# Design review: a minibinder against a DUF6673 domain-containing protein

The site on this DUF6673 domain-containing protein is a long, mostly helical surface where aromatic and aliphatic side chains lie among acids and amides. A binder has to cover the greasy parts while accommodating polar groups that need either water or a hydrogen-bonding partner.

Target sequence: MRANVSGKKIDSIRVDTGVKKIEVNDEGETISLNFADQSFPARYFAMVDEFQAQQDVFRQEAEQLDREREEKKLSEYDHSRKVAAFNLKIHEFFKDRVDGLFGEGTCRKVFGDIVPSLDLYVDFINQLAPYFEKYSKERQKKLMQKYNPKRKGNV

Starting binder: SLKTFPDKMLLFVLRLKFSAAKYNYYNVLINADDPNSEEVKKAEKEKKKTRKQYIKFLKKMLKKAKKEGDDEEVQELIEILKKAKAQ

The predicted pose of the binder on its target:
Amino acid sequence: MRANVSGKKIDSIRVDTGVKKIEVNDEGETISLNFADQSFPARYFAMVDEFQAQQDVFRQEAEQLDREREEKKLSEYDHSRKVAAFNLKIHEFFKDRVDGLFGEGTCRKVFGDIVPSLDLYVDFINQLAPYFEKYSKERQKKLMQKYNPKRKGNV
Amino acid sequence: SLKTFPDKMLLFVLRLKFSAAKYNYYNVLINADDPNSEEVKKAEKEKKKTRKQYIKFLKKMLKKAKKEGDDEEVQELIEILKKAKAQ
Repeated sequence: MRANVSGKKIDSIRVDTGVKKIEVNDEGETISLNFADQSFPARYFAMVDEFQAQQDVFRQEAEQLDREREEKKLSEYDHSRKVAAFNLKIHEFFKDRVDGLFGEGTCRKVFGDIVPSLDLYVDFINQLAPYFEKYSKERQKKLMQKYNPKRKGNV
Repeated sequence: SLKTFPDKMLLFVLRLKFSAAKYNYYNVLINADDPNSEEVKKAEKEKKKTRKQYIKFLKKMLKKAKKEGDDEEVQELIEILKKAKAQ
């Protein structure tokens, strides 16, 4: 609350959005989980749908590249070059969706200024998922207590 | 070089689907006028289905890692599986 020139206090309100912050690097930078944001579930499900839709396409591409090397249709050098391009493509796909969900700069905060392998994205989601689930469950418990204050939630 | 990509990609997708279905269940329940509605029941079924799929695939990966003698992967998968079963 800030006083005006006449010394009167300015009326103010603050809404508790319930944002949860998770530290993601040694410099203490955070990403935010906002379960009160009505758009967050929609963005999350859209991201899941996009990953699921692309899974078979990426799998087939990966298998095709390795098959071409095994059948000696590609030299070892040409296969390595195409694998590098594939990994970059995978990174850009993952980065755009992760940053879109958790906010711009999320991948930079988590991985630094690199093009991470799929292993690092798997590690990230495995570490994040328990917190996402924890805070989702805590929000549900709060609302169940409001709706049925003496009832134990079935979790 | 890309031999492990399909399994890792599927593991990522299944974990994401399980988390998303769990979130959806809580969100649908919170916004429902009737907690026993068909919409809530459908979300709960999807949550249970995605958990089962994720655990099944983890068990498959664990069996493969044991057969290949990859002790570090075995230990990692055991811990992940324990956490998944606790859900």

The 87-residue binder meets the site mainly through its N-terminal loop and first helix. All structures and binding effects described here are predicted by computation, not measured in a laboratory. Each step is compared with the baseline, the best design up to that point.

Step 1. K3M changes a lysine in the binder's N-terminal loop whose backbone hydrogen-bonds to target Asp66. The mutation is expected to reduce affinity and is dropped. Methionine touches target Glu63, but the backbone bond disappears, suggesting that the loop sits less securely.

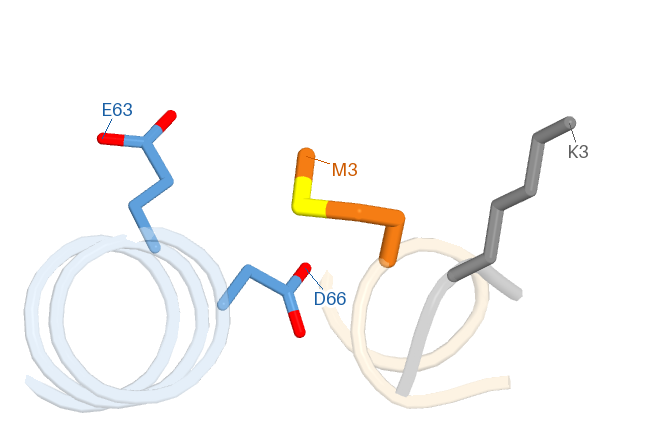
K3M beside target Glu63 and Asp66, with the old side chain gray, the new one orange and target residues blue. Dashes in these pictures mark polar contacts in a single prediction; the description keeps to bonds found in a majority of the models.

Step 2. M9I replaces a first-helix methionine lying against target Phe51, Gln55 and Phe94, while Q87N shortens the C-terminal residue, which grazes target Glu133. Predicted affinity falls, and neither is kept. Isoleucine contacts target Phe58 and Leu118 instead, and binder Phe5 loses Phe58; Asn87 remains marginal. The branched side chain may fit poorly, though its effect is not isolated.

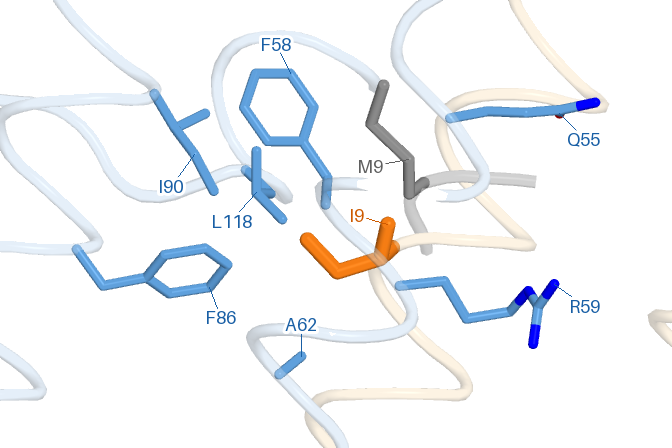
M9I with target Gln55, Phe58, Leu118 and their neighbors.

Step 3. L29R puts a charge late in the first helix, where leucine touches target Met144. Affinity is expected to stay about level, so the baseline stands. Arginine finds no lasting partner, which suggests that the leucine contact contributes little.

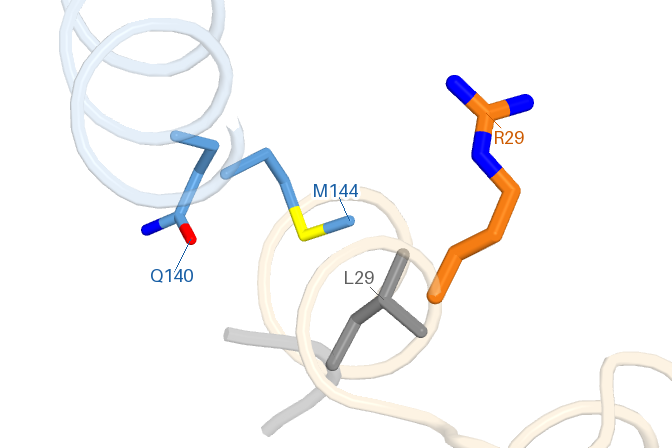
L29R near target Gln140 and Met144.

Step 4. A20Y enlarges a first-helix alanine facing target Tyr44 and Phe45. This is expected to reduce affinity sharply, and alanine stays. Tyrosine adds target Pro41, but the distant N-terminal loop loses its backbone bonds to target Asp66. The ring probably lacks room and shifts the whole helix.

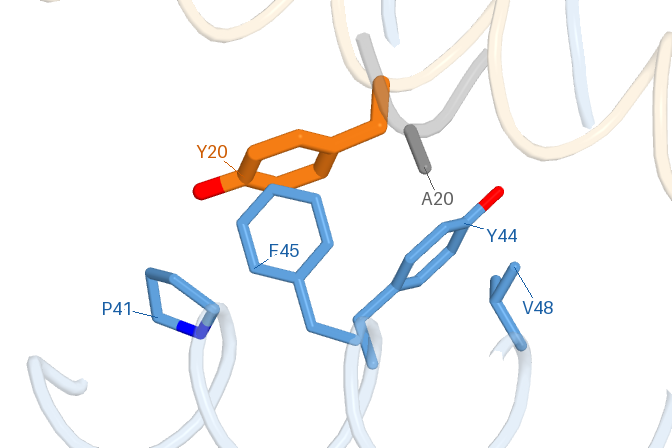
A20Y against target Pro41, Tyr44, Phe45 and Val48.

Step 5. K22M removes a first-helix lysine that forms a salt bridge with target Glu133. The change is expected to enhance affinity and enters the baseline. Methionine stays against Glu133 and reaches target Ala129, while binder Tyr26 gains a hydrogen bond to Glu133 and binder Arg15 and Ser19 lose their polar links to it. Nonpolar coverage may be worth more here than ion pairs that compete with water.

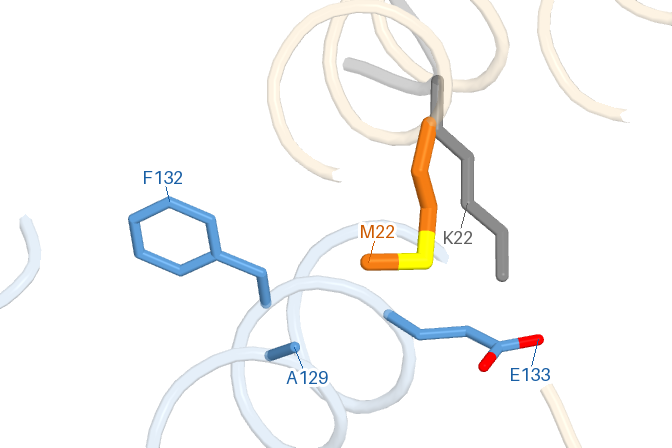
K22M with target Ala129, Phe132 and Glu133.

Step 6. M9F replaces the methionine now touching target Gln55 and Phe94, and E76R reverses a third-helix charge with no stable target partner. Together they are expected to enhance affinity, and both carry forward. Phenylalanine adds target Phe51 and Phe58, while arginine forms a salt bridge with target Asp119. Aromatic packing, charge pairing or both could account for the gain.

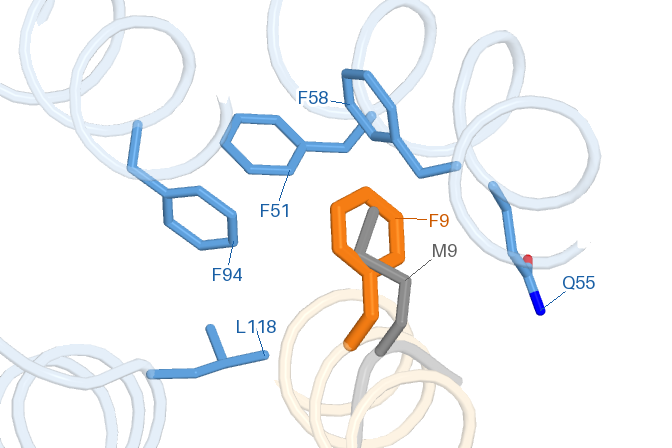
M9F among target Phe51, Gln55, Phe58, Phe94 and Leu118.

Step 7. S19Y alters a first-helix serine in light contact with target Tyr44, Ala129 and Phe132. Weaker binding is predicted, so serine remains. Tyrosine rests on Ala129, but binder Tyr54 and Arg76 lose their links to target Asn126 and Asp119, respectively. The added bulk may push the other helices out of position.

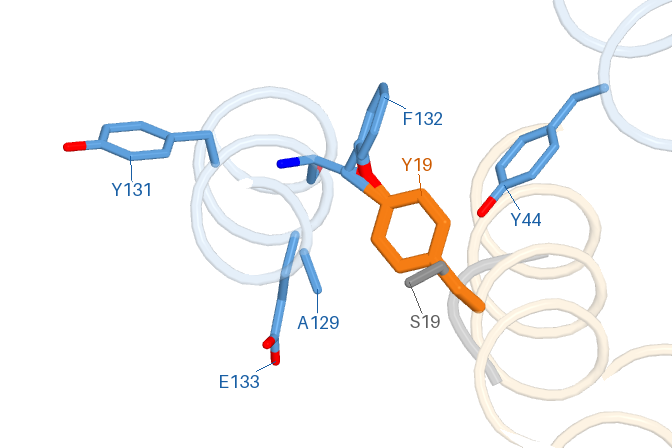
S19Y with target Tyr44, Ala129, Tyr131, Phe132 and Glu133.

Step 8. K3H changes the loop residue bonded to target Asp66, and F5N replaces a first-helix ring nestled among target Phe58, Ala62, Phe86, Ile90 and Leu118. The pair is expected to reduce affinity greatly and is discarded. His3 only skims Asp66, and Asn5 only skims Leu118. Emptying a hydrophobic pocket is a likely cause, although the loosened loop may share the blame.

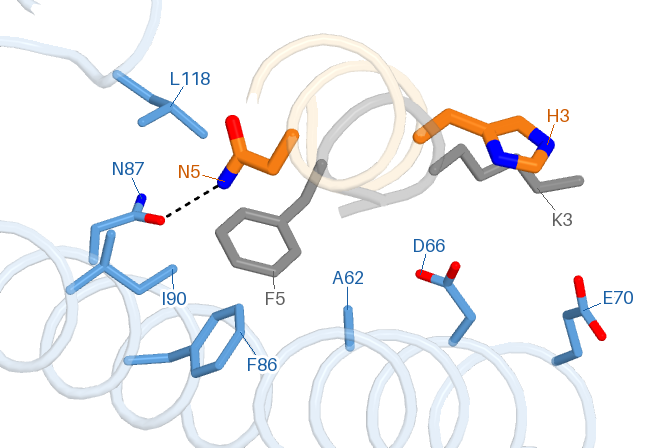
F5N and K3H with target residues including Asp66, Phe86, Ile90 and Leu118.

Step 9. R15L exchanges a first-helix arginine lying along target Ile125 and Asn126. A large gain in affinity is expected, and leucine joins the baseline. It keeps both contacts and adds target Val122, while binder Ser19 and Asn31 gain hydrogen bonds to target Tyr44 and Gln38, respectively. Leucine plausibly covers this aliphatic patch without the cost of partly burying a charge.

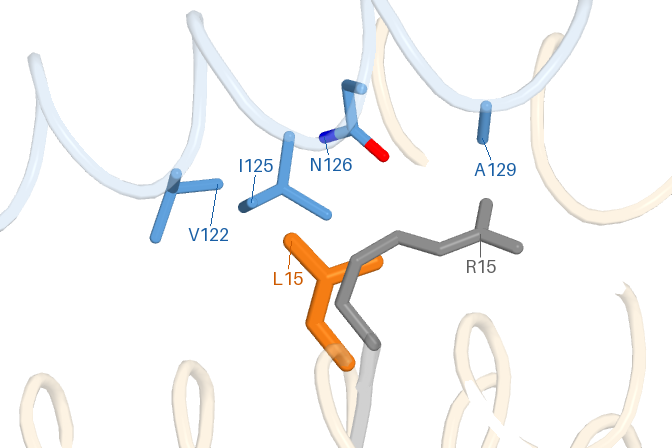
R15L against target Val122, Ile125, Asn126 and Ala129.

Step 10. L15I reshapes that leucine, and Y23F removes the hydroxyl from a first-helix tyrosine touching target Phe35, Phe40, Pro41, Tyr44 and Phe132. The combination is expected to reduce affinity and is set aside. Ile15 loses target Val122, and Phe23 loses Tyr44. Either loss could matter, so even conservative substitutions may disturb the fit.

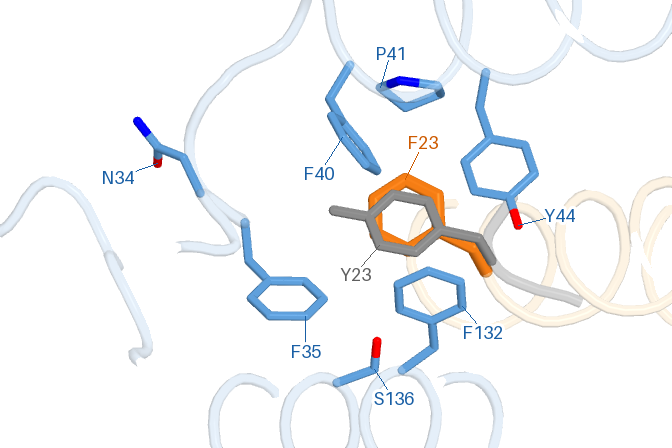
Y23F with target residues including Phe35, Phe40, Pro41, Tyr44 and Phe132.

Step 11. In the first helix, L16W enlarges a leucine contacting target Met47, Phe51 and Ile125, while Y26H replaces the tyrosine hydrogen-bonded to target Glu133. Modelled affinity drops, leaving the baseline unchanged. Tryptophan reaches further, to target Val98, Phe102 and Phe124, and histidine bonds to target Ser136 instead. Binder Lys8 loses its salt bridge to target Asp119, so the extra packing may come at the expense of fit elsewhere.

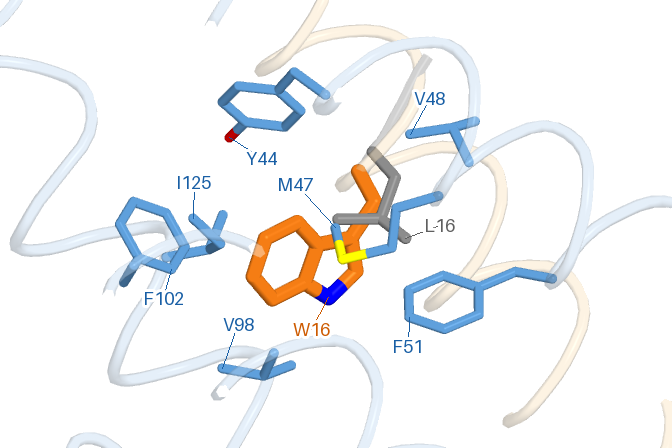
L16W with target residues including Met47, Phe51, Val98, Phe102 and Ile125.

Step 12. K8R swaps the first-helix lysine that touches target Leu118 and pairs with Asp119. No appreciable change in affinity is expected, and lysine stays. Arginine preserves both interactions, suggesting that either cation serves.

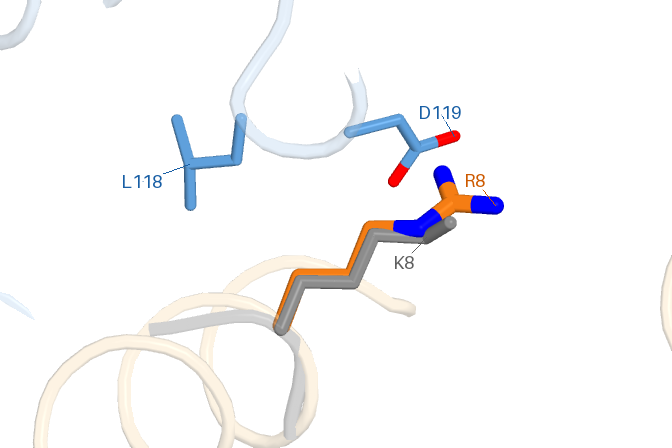
K8R beside target Leu118 and Asp119.

Step 13. I30E introduces an acid near the end of the first helix, where isoleucine meets target Ser136. Predicted affinity is much the same, and the mutation is not adopted. Glutamate contacts target Phe35 and Arg139, but binder Tyr26 and Asn31 lose their hydrogen bonds to the target, perhaps cancelling any benefit.

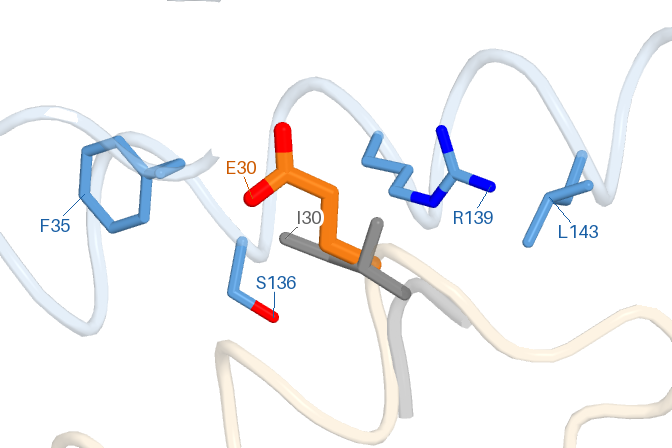
I30E with target Phe35, Ser136, Arg139 and Leu143.

Step 14. L10A trims a first-helix leucine that only brushes target Gln55. This is expected to leave affinity essentially unchanged, and the baseline holds. Alanine makes the same faint contact, consistent with a peripheral position.

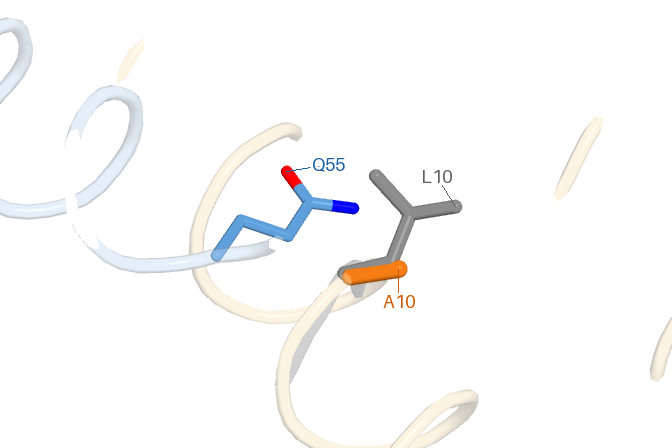
L10A near target Gln55.

Step 15. L16I moves the branch point of the leucine against target Met47, Phe51 and Ile125. The prediction is for similar affinity, so leucine is retained. Isoleucine trades Ile125 for target Val48, apparently an even exchange.

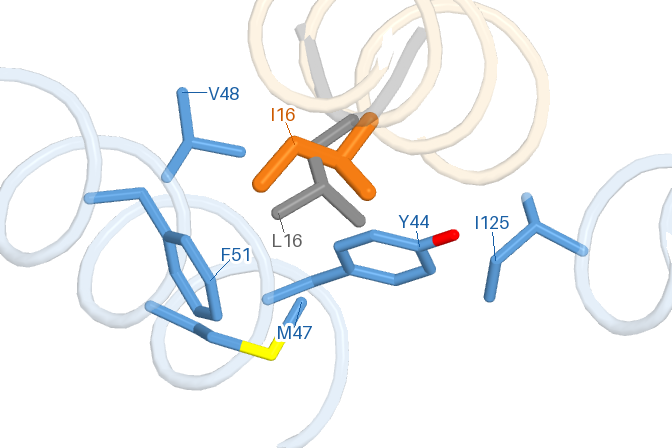
L16I among target Tyr44, Met47, Val48, Phe51 and Ile125.

Step 16. K17R changes a first-helix lysine resting on target Val48. Expected affinity hardly moves, and the mutation is left out. Arginine keeps that contact and hydrogen-bonds to target Gln52, possibly gaining little over the water it displaces.

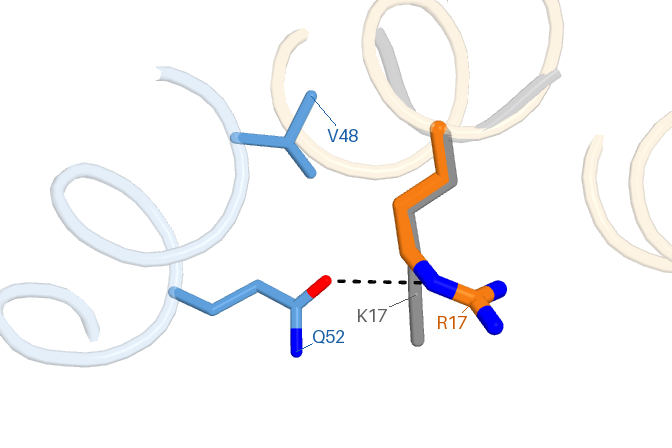
K17R with target Val48 and Gln52.

Step 17. L2R replaces a loop leucine tucked against target Ala62, Leu65, Val83 and Phe86. F12I accompanies it, removing a first-helix ring surrounded by target Phe51, Phe94, Tyr121, Val122 and Ile125. These mutations are expected to reduce affinity, and neither survives. Arg2 gives up the packing and lies near the like charge of target Arg69, while Ile12 loses Phe51, Tyr121 and Ile125. Both repulsion and poorer filling are plausible causes.

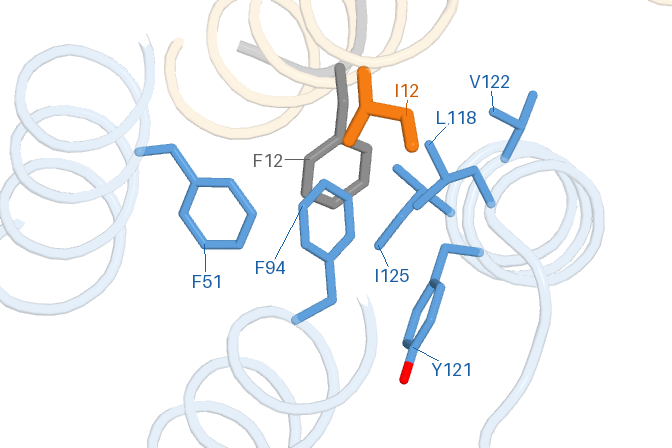
F12I with target Phe51, Phe94, Leu118, Tyr121, Val122 and Ile125.

Step 18. S1N alters the binder's first residue, which lies at the fringe of target Asp66 and His79. The predicted effect on affinity is negligible, and serine stays. Asparagine merely grazes Asp66, so the terminus probably matters little.

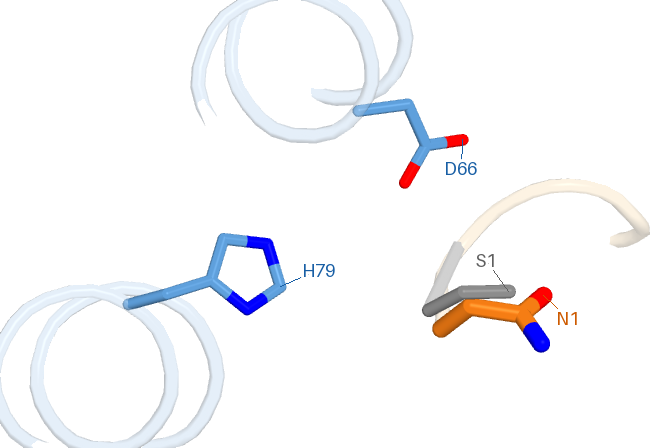
S1N near target Asp66 and His79.

The best design is the baseline set in step 9, carrying M9F, R15L, K22M and E76R. Together these are expected to enhance affinity greatly over the start, and the interface is predicted with confidence.

Final binder: SLKTFPDKFLLFVLLLKFSAAMYNYYNVLINADDPNSEEVKKAEKEKKKTRKQYIKFLKKMLKKAKKEGDDEEVQRLIEILKKAKAQ

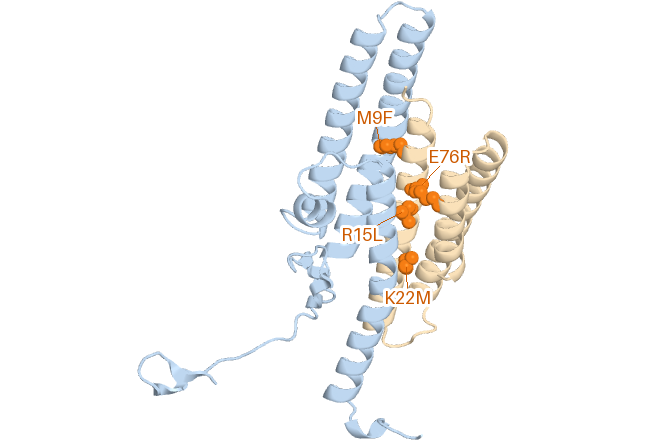
The final complex, with the target pale blue, the binder pale orange and side chains that differ from the start shown as orange spheres.

## What this target wants from a binder

The predictions favor a continuous hydrophobic face. Binder Leu2 and Phe5 cover the region around target Phe86, Phe9 and Phe12 meet target Phe51 and Phe94, and Tyr23 sits among the rings near target Phe40. These binder positions change only in paired mutations, so their individual importance is inferred. The clearest single-mutation evidence favors leucine over arginine at binder position 15 and methionine over lysine at 22. Position 16 accepts leucine or isoleucine.

The favored design also keeps its loop backbone bonded to target Asp66 and places cations at binder positions 8 and 76 beside target Asp119. Binder positions 1, 10, 17, 29 and 30 tolerate the substitutions tried, without predicted benefit.

The predictions argue for keeping binder Ser19 and especially Ala20 small, and against methionine at position 3. With less certainty, they disfavor polar residues at 2 and 5, isoleucine at 9, 12 and 15, and tryptophan at 16. Added bulk is best avoided wherever its new contacts cost established ones elsewhere along the interface.